A helical minibinder against a Streptosporangium fragile beta-propeller protein

The starting design is a 93-residue helical minibinder that lies across strands and loops of a beta-propeller domain-containing protein from Streptosporangium fragile.

Target sequence: DPHAFLYWAKTGTAVLPLTTRSDTEHAGGALVLKIDDFTITKTGTIAHPEFTFKQPRNTYSGPSSIVPDIRRSIVIGDSLWTVSDFGLKVSDMNTLADQAWIPFPETP

Starting design: QESLAEQFERLAGDDPAAEAVGVALFVLRVKQHRGLLSERDVREMERALRREGRRFAGPPSSPDELVRQAQRLLRLNRRRYRRRARAYRRRLQ

Structure prediction before any mutation:
Amino acid sequence: DPHAFLYWAKTGTAVLPLTTRSDTEHAGGALVLKIDDFTITKTGTIAHPEFTFKQPRNTYSGPSSIVPDIRRSIVIGDSLWTVSDFGLKVSDMNTLADQAWIPFPETP
Amino acid sequence: QESLAEQFERLAGDDPAAEAVGVALFVLRVKQHRGLLSERDVREMERALRREGRRFAGPPSSPDELVRQAQRLLRLNRRRYRRRARAYRRRLQ
């Protein structure tokens, strides 16, 4: 999904979605890189909070909890905003320190 | 949804460093977007990246290893990049 990739030229910041998936695991996230000419430096990774399904899932084919995929990322001010199906996370663009987590209200 | 390795495998076949090739290729696409390489140059350099990536022992075990592999691919192709970028600039004159 091209909306999940971000390149912010002003700082050389690239945000690349990552997903680890197996029969027992779904762990989404993003790798944040600084690109300067031909040099790549890892700034870090971002992950949204793990979500645990509350309903019994006898017929459910996936795991009982997941770390959701990051669907979209954008730069607003000096912050990196990432979007998943479960909420918005705001991180410092340079250090990736958590600034906010804003869950979507559909969760019981 | 597929793992990062599975996602890049569609682009690189069964190459053990498909993810790293993807990251390195992204860096070249940034150069293309800035007008430093033609589309043809990027496609030709992709072949070199894939050739070198097939020599890696296996897929990266961590994001740190992924970055190291991608950086290695770019270093191995720095001279090729400089030649192509210079030639492309001359064609635009």

Residues belong to the binder unless marked as the target's. On helix 2, V23, F26, V27 and V30 cover a hydrophobic surface formed by target Y7, L16, I35 and I40, while K31 pairs with target D37 and R34 hydrogen-bonds to target Y7. Helix 4 runs from target T45 and K42, past target I40, to target F38 in a loop.

All structures and binding effects here are computed predictions, not experimental findings. Each round alters the parent sequence, meaning the best design so far.

1. What does V27I + R34H + L74F, spanning helices 2 and 4, do to the starting design? Prediction: Binding is expected to fall sharply. In the parent, V27 touches target I35 and I40, L74 touches target F38 and I40, and R34 bonds to target Y7. Added bulk may crowd this patch and histidine may fall short, but the variant has no reliable pose to confirm either.

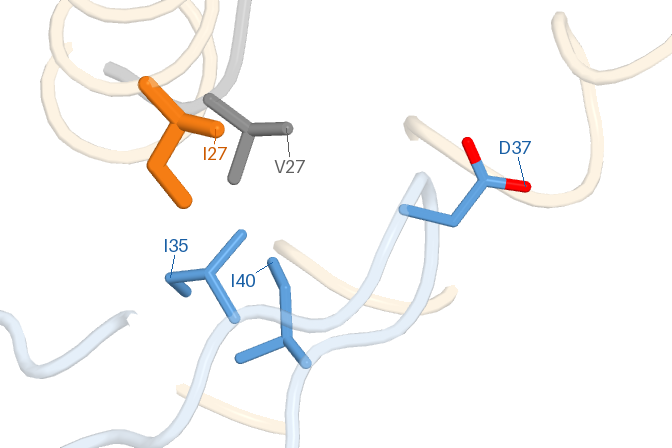
V27I is shown with the old side chain in gray, the new one in orange, and target I35, D37 and I40 in blue. These views use one predicted model apiece and draw its polar contacts as dashes; only those that persist from model to model count as bonds in the text.

2. How does V27S + L74H fare? Prediction: Modelled binding is reduced, and the binder's placement is uncertain. Both substitutions put polar groups where aliphatic side chains meet target I40, which plausibly deprives that residue of hydrophobic cover. The starting design remains the parent.

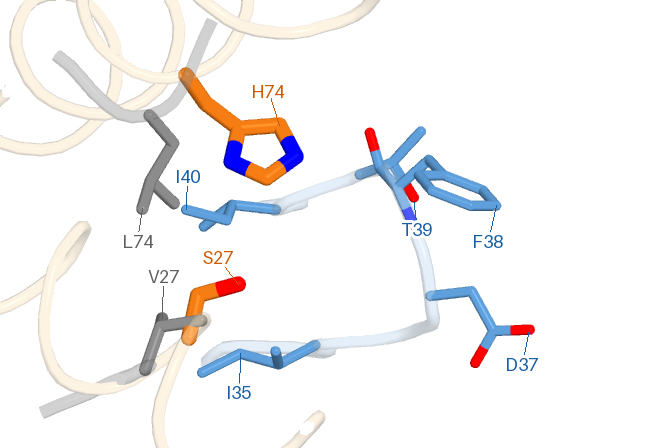
L74H and V27S are shown with target I35, D37, F38, T39 and I40.

3. What follows from K31A in helix 2? Prediction: Computed binding is improved, and K31A enters the parent sequence. Alanine gives up lysine's salt bridge and backbone hydrogen bond to target D37 but still touches target F38. The binder shifts, and A5, F8 and E9 gain contacts with target P2, F5 and D1, respectively. V27 and V67 leave target I40, and Q71 loses its bond to the target F38 backbone. The small side chain may allow a seating worth more than the lost contacts.

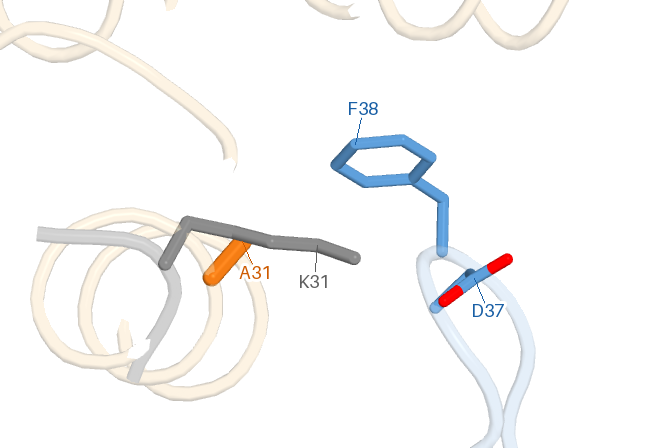
K31A is shown beside target D37 and F38.

4. What is the effect of F8S + Q71Y + R82L? Prediction: The combination is expected to hurt badly, and no dependable pose emerges. Serine removes the helix 1 ring resting on target F5 and L16, tyrosine replaces the amide bonded to the target I40 backbone, and leucine shortens a side chain touching target F38. Any of these could contribute.

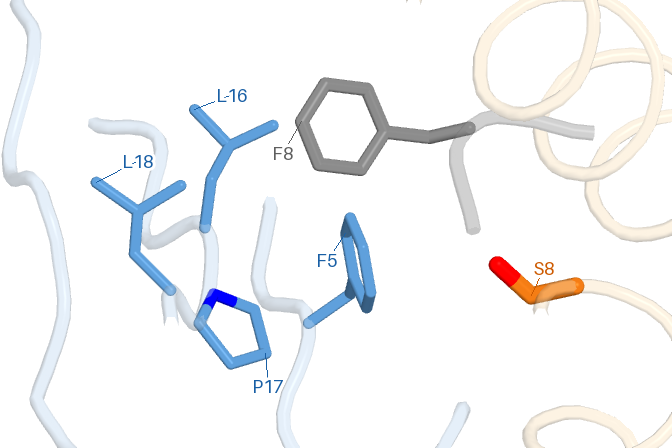
F8S is laid onto the parent's pose, with target F5, L16, P17 and L18.

5. Does F8V + L74M help or hurt? Prediction: Modelled binding is greatly reduced, with the docking left unresolved. Both positions stay hydrophobic, so shape probably matters too. Valine may not span target F5 and L16 as phenylalanine does, and flexible methionine may fit target I40 less well than leucine.

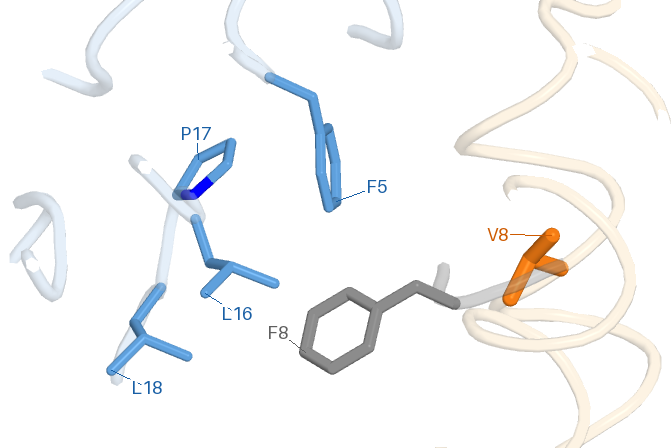
F8V is overlaid on the parent's pose, with target F5, L16, P17 and L18.

6. What happens with L36A + L37Y, in the loop after helix 2? Prediction: A large loss of binding is expected. Alanine drops the faint contact of L36 with target D37, while tyrosine still meets target F38. F26 moves from target L16 to target F5 and Y7, suggesting that the altered loop disturbs packing farther away.

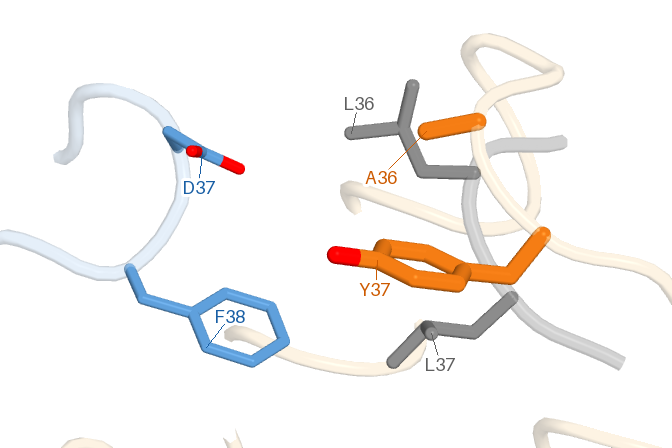
L37Y and L36A are shown with target D37 and F38.

7. How does Q69R + Y81L, in helix 4, compare with the parent sequence? Prediction: The pair is expected to help, and both are carried forward. Position 69 has no lasting target contact in either form. L81 keeps tyrosine's contact with target F38, and F26 gains target F5, although E9 and R78 lose contacts. Leucine may fit the target's ring better, but its effect cannot be separated from that of Q69R.

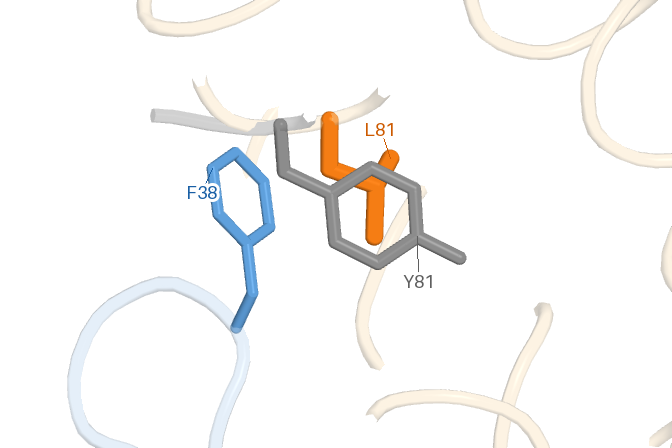
Y81L is shown beside target F38.

8. What does E19A + F26M + F56L do? Prediction: Computed binding is reduced. Alanine loses a glancing contact with target L18, and loop position 56 stays off the interface. M26 keeps the ring's partners, target F5, L16 and I35, and adds target A14, while R34 leaves target Y7. A rigid ring may suit this surface better, though F26M is not tested alone.

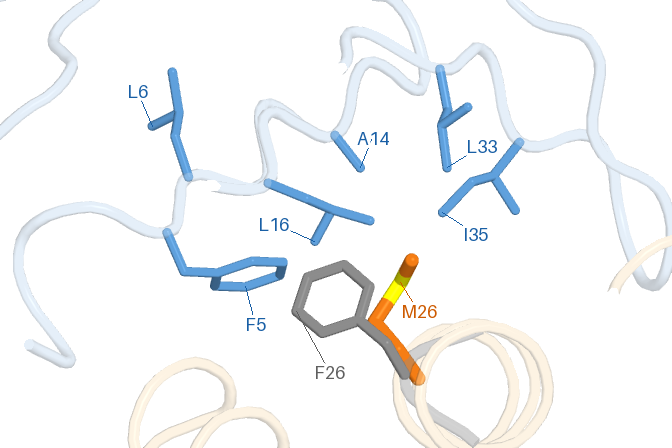
F26M is shown among target F5, L6, A14, L16, L33 and I35.

9. How does the single loop substitution L37A fare? Prediction: It is expected to hurt. Leucine rests against target F38, whereas alanine makes no persistent target contact. E6 and E9 gain contacts at the target's N-terminus, but F8 and R34 lose others. The likeliest reading is that position 37 needs enough length to cover target F38.

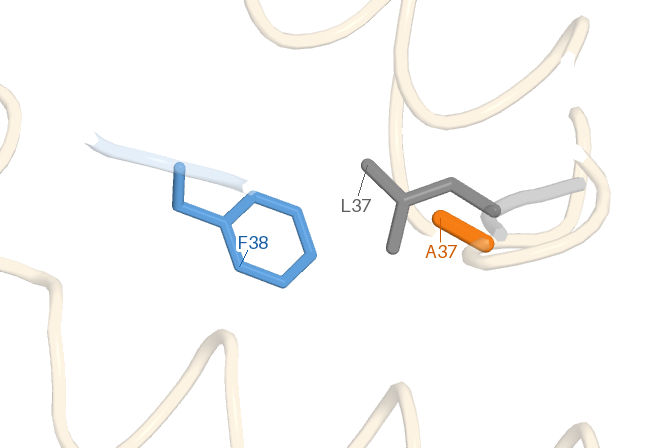
L37A is shown beside target F38.

10. What comes of A31F + E65A + Q71L? Prediction: Modelled binding drops steeply, and the binder cannot be placed reliably. Phenylalanine may be too large for alanine's place beside target F38, and a leucine side chain cannot reproduce the hydrogen bond from Q71 to the target I40 backbone. E65 has no regular target contact to lose.

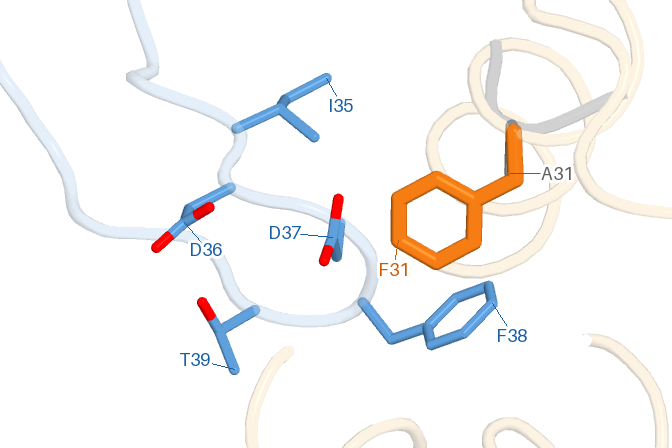
A31F is laid onto the parent's pose, with target I35, D36, D37, F38 and T39.

11. Does Q7A + L25A + N77H, across helices 1, 2 and 4, help or hurt? Prediction: Computed binding is improved, and all three join the parent sequence. None steadily touches the target before or after, so direct contacts do not explain the gain. Elsewhere, F26 adds target A14 and V27 regains target I40, while F8 and L28 loosen from target L18 and F38, respectively. The helices may settle differently.

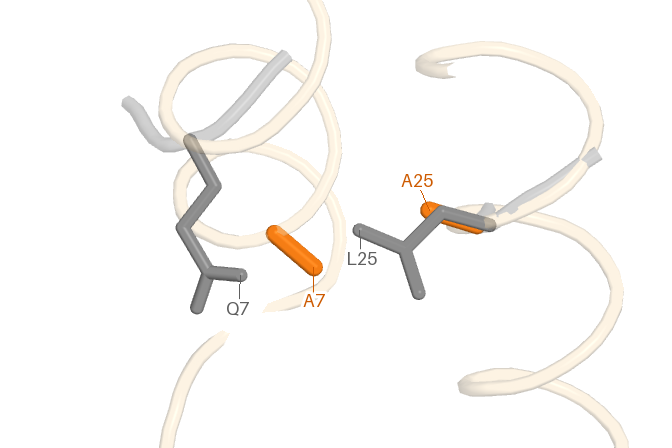
Q7A and L25A are shown with no target residue near enough to draw.

12. What is the result of A5R + A70I + R82Y? Prediction: Binding is expected to weaken. In helix 4, I70 and Y82 turn marginal contacts with target I40 and F38 into fuller packing. However, R5 loses alanine's hold on target P2 and F5, F26 leaves target A14 and L16, and V27 leaves target I40. These losses may outweigh the gains.

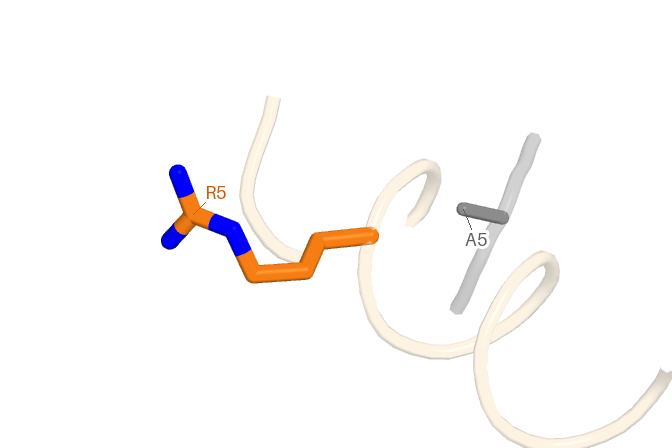
A5R is shown with the old binder laid onto the new pose and no target residue within drawing range.

13. How does A5V + V30W + P63Q fare? Prediction: Modelled binding is much reduced. V5 adds target D1 to alanine's contacts, and W30 keeps target Y7 and I35 while adding a hydrogen bond to that tyrosine. Yet Q63 only grazes target T45, where proline rests, V27 leaves target I40, and R34 loses its salt bridge to target D37. The larger side chains may displace useful contacts.

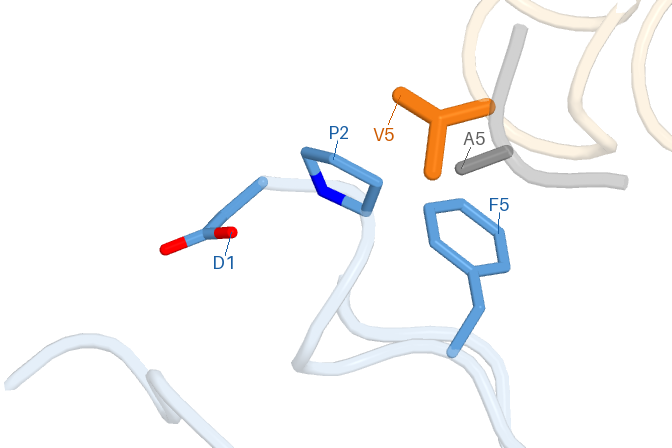
A5V is shown with target D1, P2 and F5.

14. What follows from D14G + V27F + V67L? Prediction: The set is expected to hurt severely, and it yields no trustworthy pose. In the parent, V27 fits against target I35 and I40, and V67 against target L31 and K42. Larger residues may overfill these sites, while glycine may loosen a loop outside the interface.

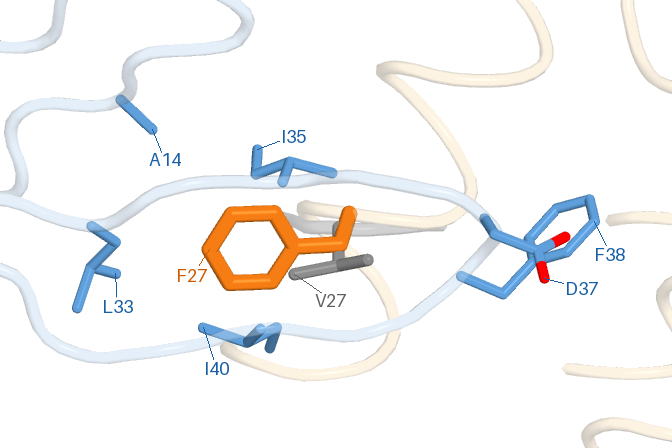
V27F is shown with target A14, L33, I35, D37, F38 and I40.

15. What does A5L + E19Q + L28E do? Prediction: Computed binding is strongly reduced. L5 retains target P2 and F5, and position 19 still skims target L18, but E28 loses leucine's light touch on target F38. F26, V27 and R34 lose their packing with target L16, I40 and Y7, respectively. Extra bulk or the new charge may reseat helix 2.

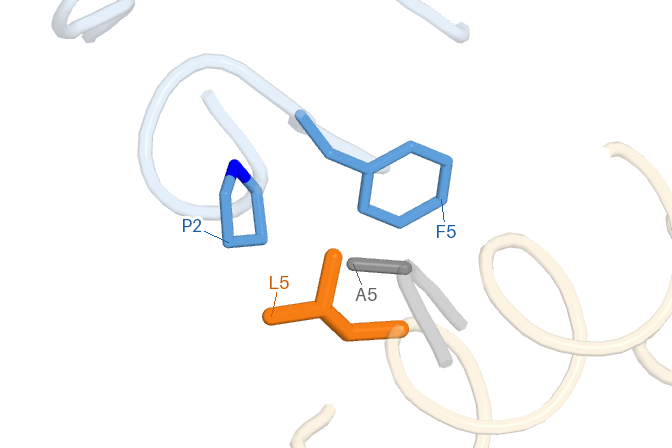
A5L is shown beside target P2 and F5.

16. Does L81V, in helix 4, help or hurt? Prediction: Modelled binding is reduced. Valine still meets target F38, and L28 and Q71 gain contacts there, but A85 leaves that residue and V27 leaves target I40. Valine's shorter reach and lower helix propensity are both plausible causes.

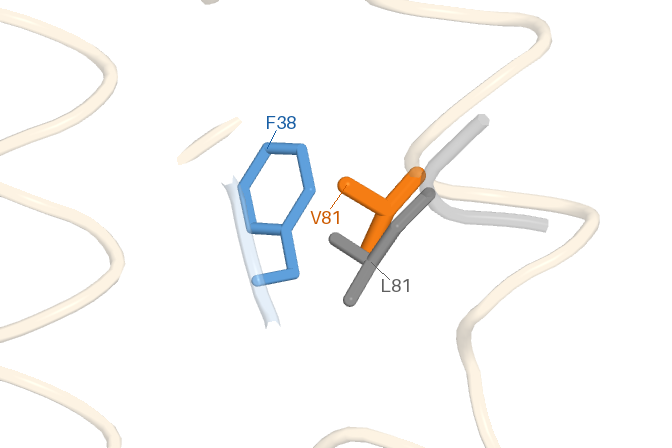
L81V is shown beside target F38.

17. What happens with F26Y + L66N + L81E? Prediction: Expected binding falls far below the parent's, with no clear docking arrangement. Each substitution adds polarity at a hydrophobic contact: F26 lies on target F5, A14, L16 and I35, L66 on target L18, and L81 on target F38. Burying unpaired polar groups would be costly, though each one's share is unknown.

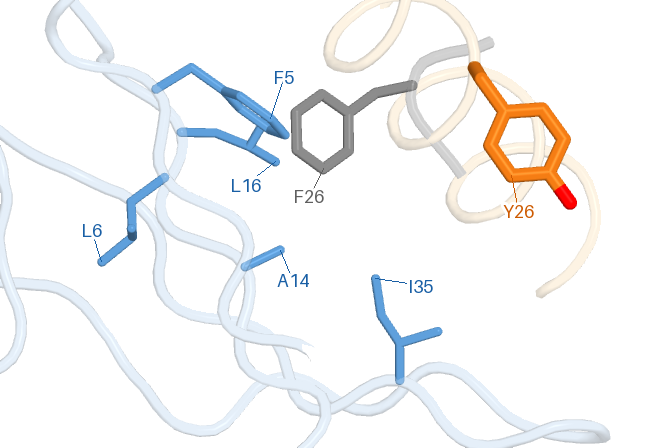
F26Y is shown among target F5, L6, A14, L16 and I35.

18. How does R34L + D64T + L81E compare with the parent sequence? Prediction: Computed binding is greatly reduced, and the pose is uncertain. R34 and D64 form salt bridges with target D37 and K42, respectively, which their neutral replacements cannot make. Glutamate is also probably a poor substitute for leucine against target F38.

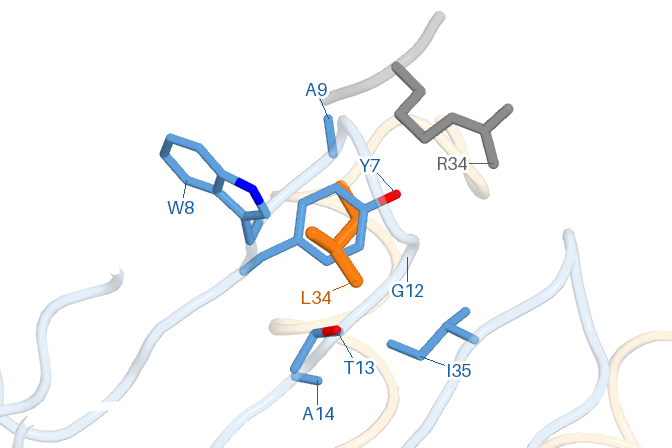
R34L is laid onto the parent's pose, with target Y7, W8, A9, G12, T13, A14 and I35.

19. What is the effect of L28S + D64Q + L74F? Prediction: It is expected to hurt greatly. Serine replaces a leucine that brushes target F38, glutamine removes the charge paired with target K42, and phenylalanine may crowd target I40. Without a credible pose, these explanations rest on the parent's contacts alone.

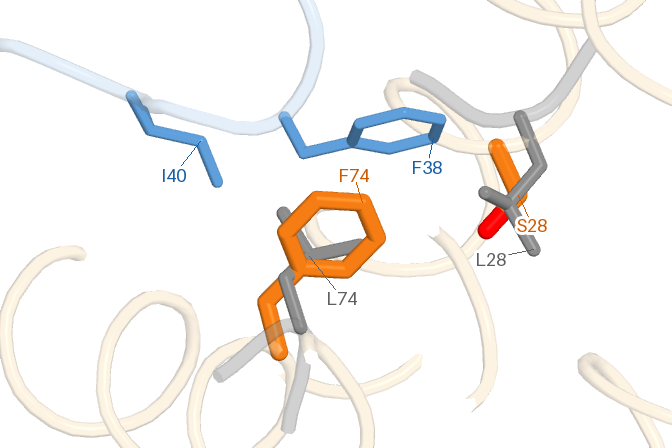
L74F and L28S are shown with target F38 and I40.

The best design overall comes from round 11 and carries Q7A + L25A + K31A + Q69R + N77H + Y81L. Its predicted binding is greatly improved over the start, and its interface is modelled with confidence.

Final design: QESLAEAFERLAGDDPAAEAVGVAAFVLRVAQHRGLLSERDVREMERALRREGRRFAGPPSSPDELVRRAQRLLRLHRRRLRRRARAYRRRLQ

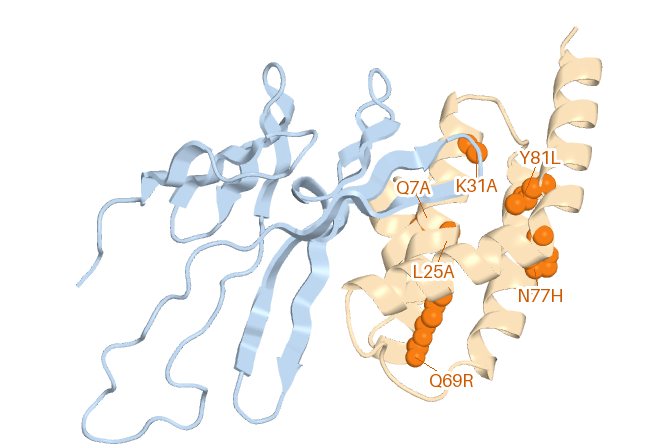
The final complex shows the target in pale blue, the binder in pale orange, and side chains that differ from the start as orange spheres.

For this target, the predictions favor closely fitted hydrophobic side chains. A5 and F8 cover target P2, F5 and L16, and F26, V27 and V30 extend that cover over target Y7, A14, I35 and I40. From helix 4, P63, L66, V67 and L74 meet target T45, L18, L31 and I40, respectively. Polar anchors complete the site: Q71 bonds to the target I40 backbone, positive R34 pairs with target D37, and negative D64 with target K42.

The clearest preferences surround target F38, where single substitutions favor alanine over lysine at 31, leucine over alanine at 37, and leucine over valine at 81. Other lessons come from combined substitutions and are less certain. They favor keeping phenylalanine at 8 and 26 and leucine at 74, and avoiding extra bulk at 5, 27, 30 and 31, polar groups at the hydrophobic contacts, and loss of the anchors at 34, 64 and 71.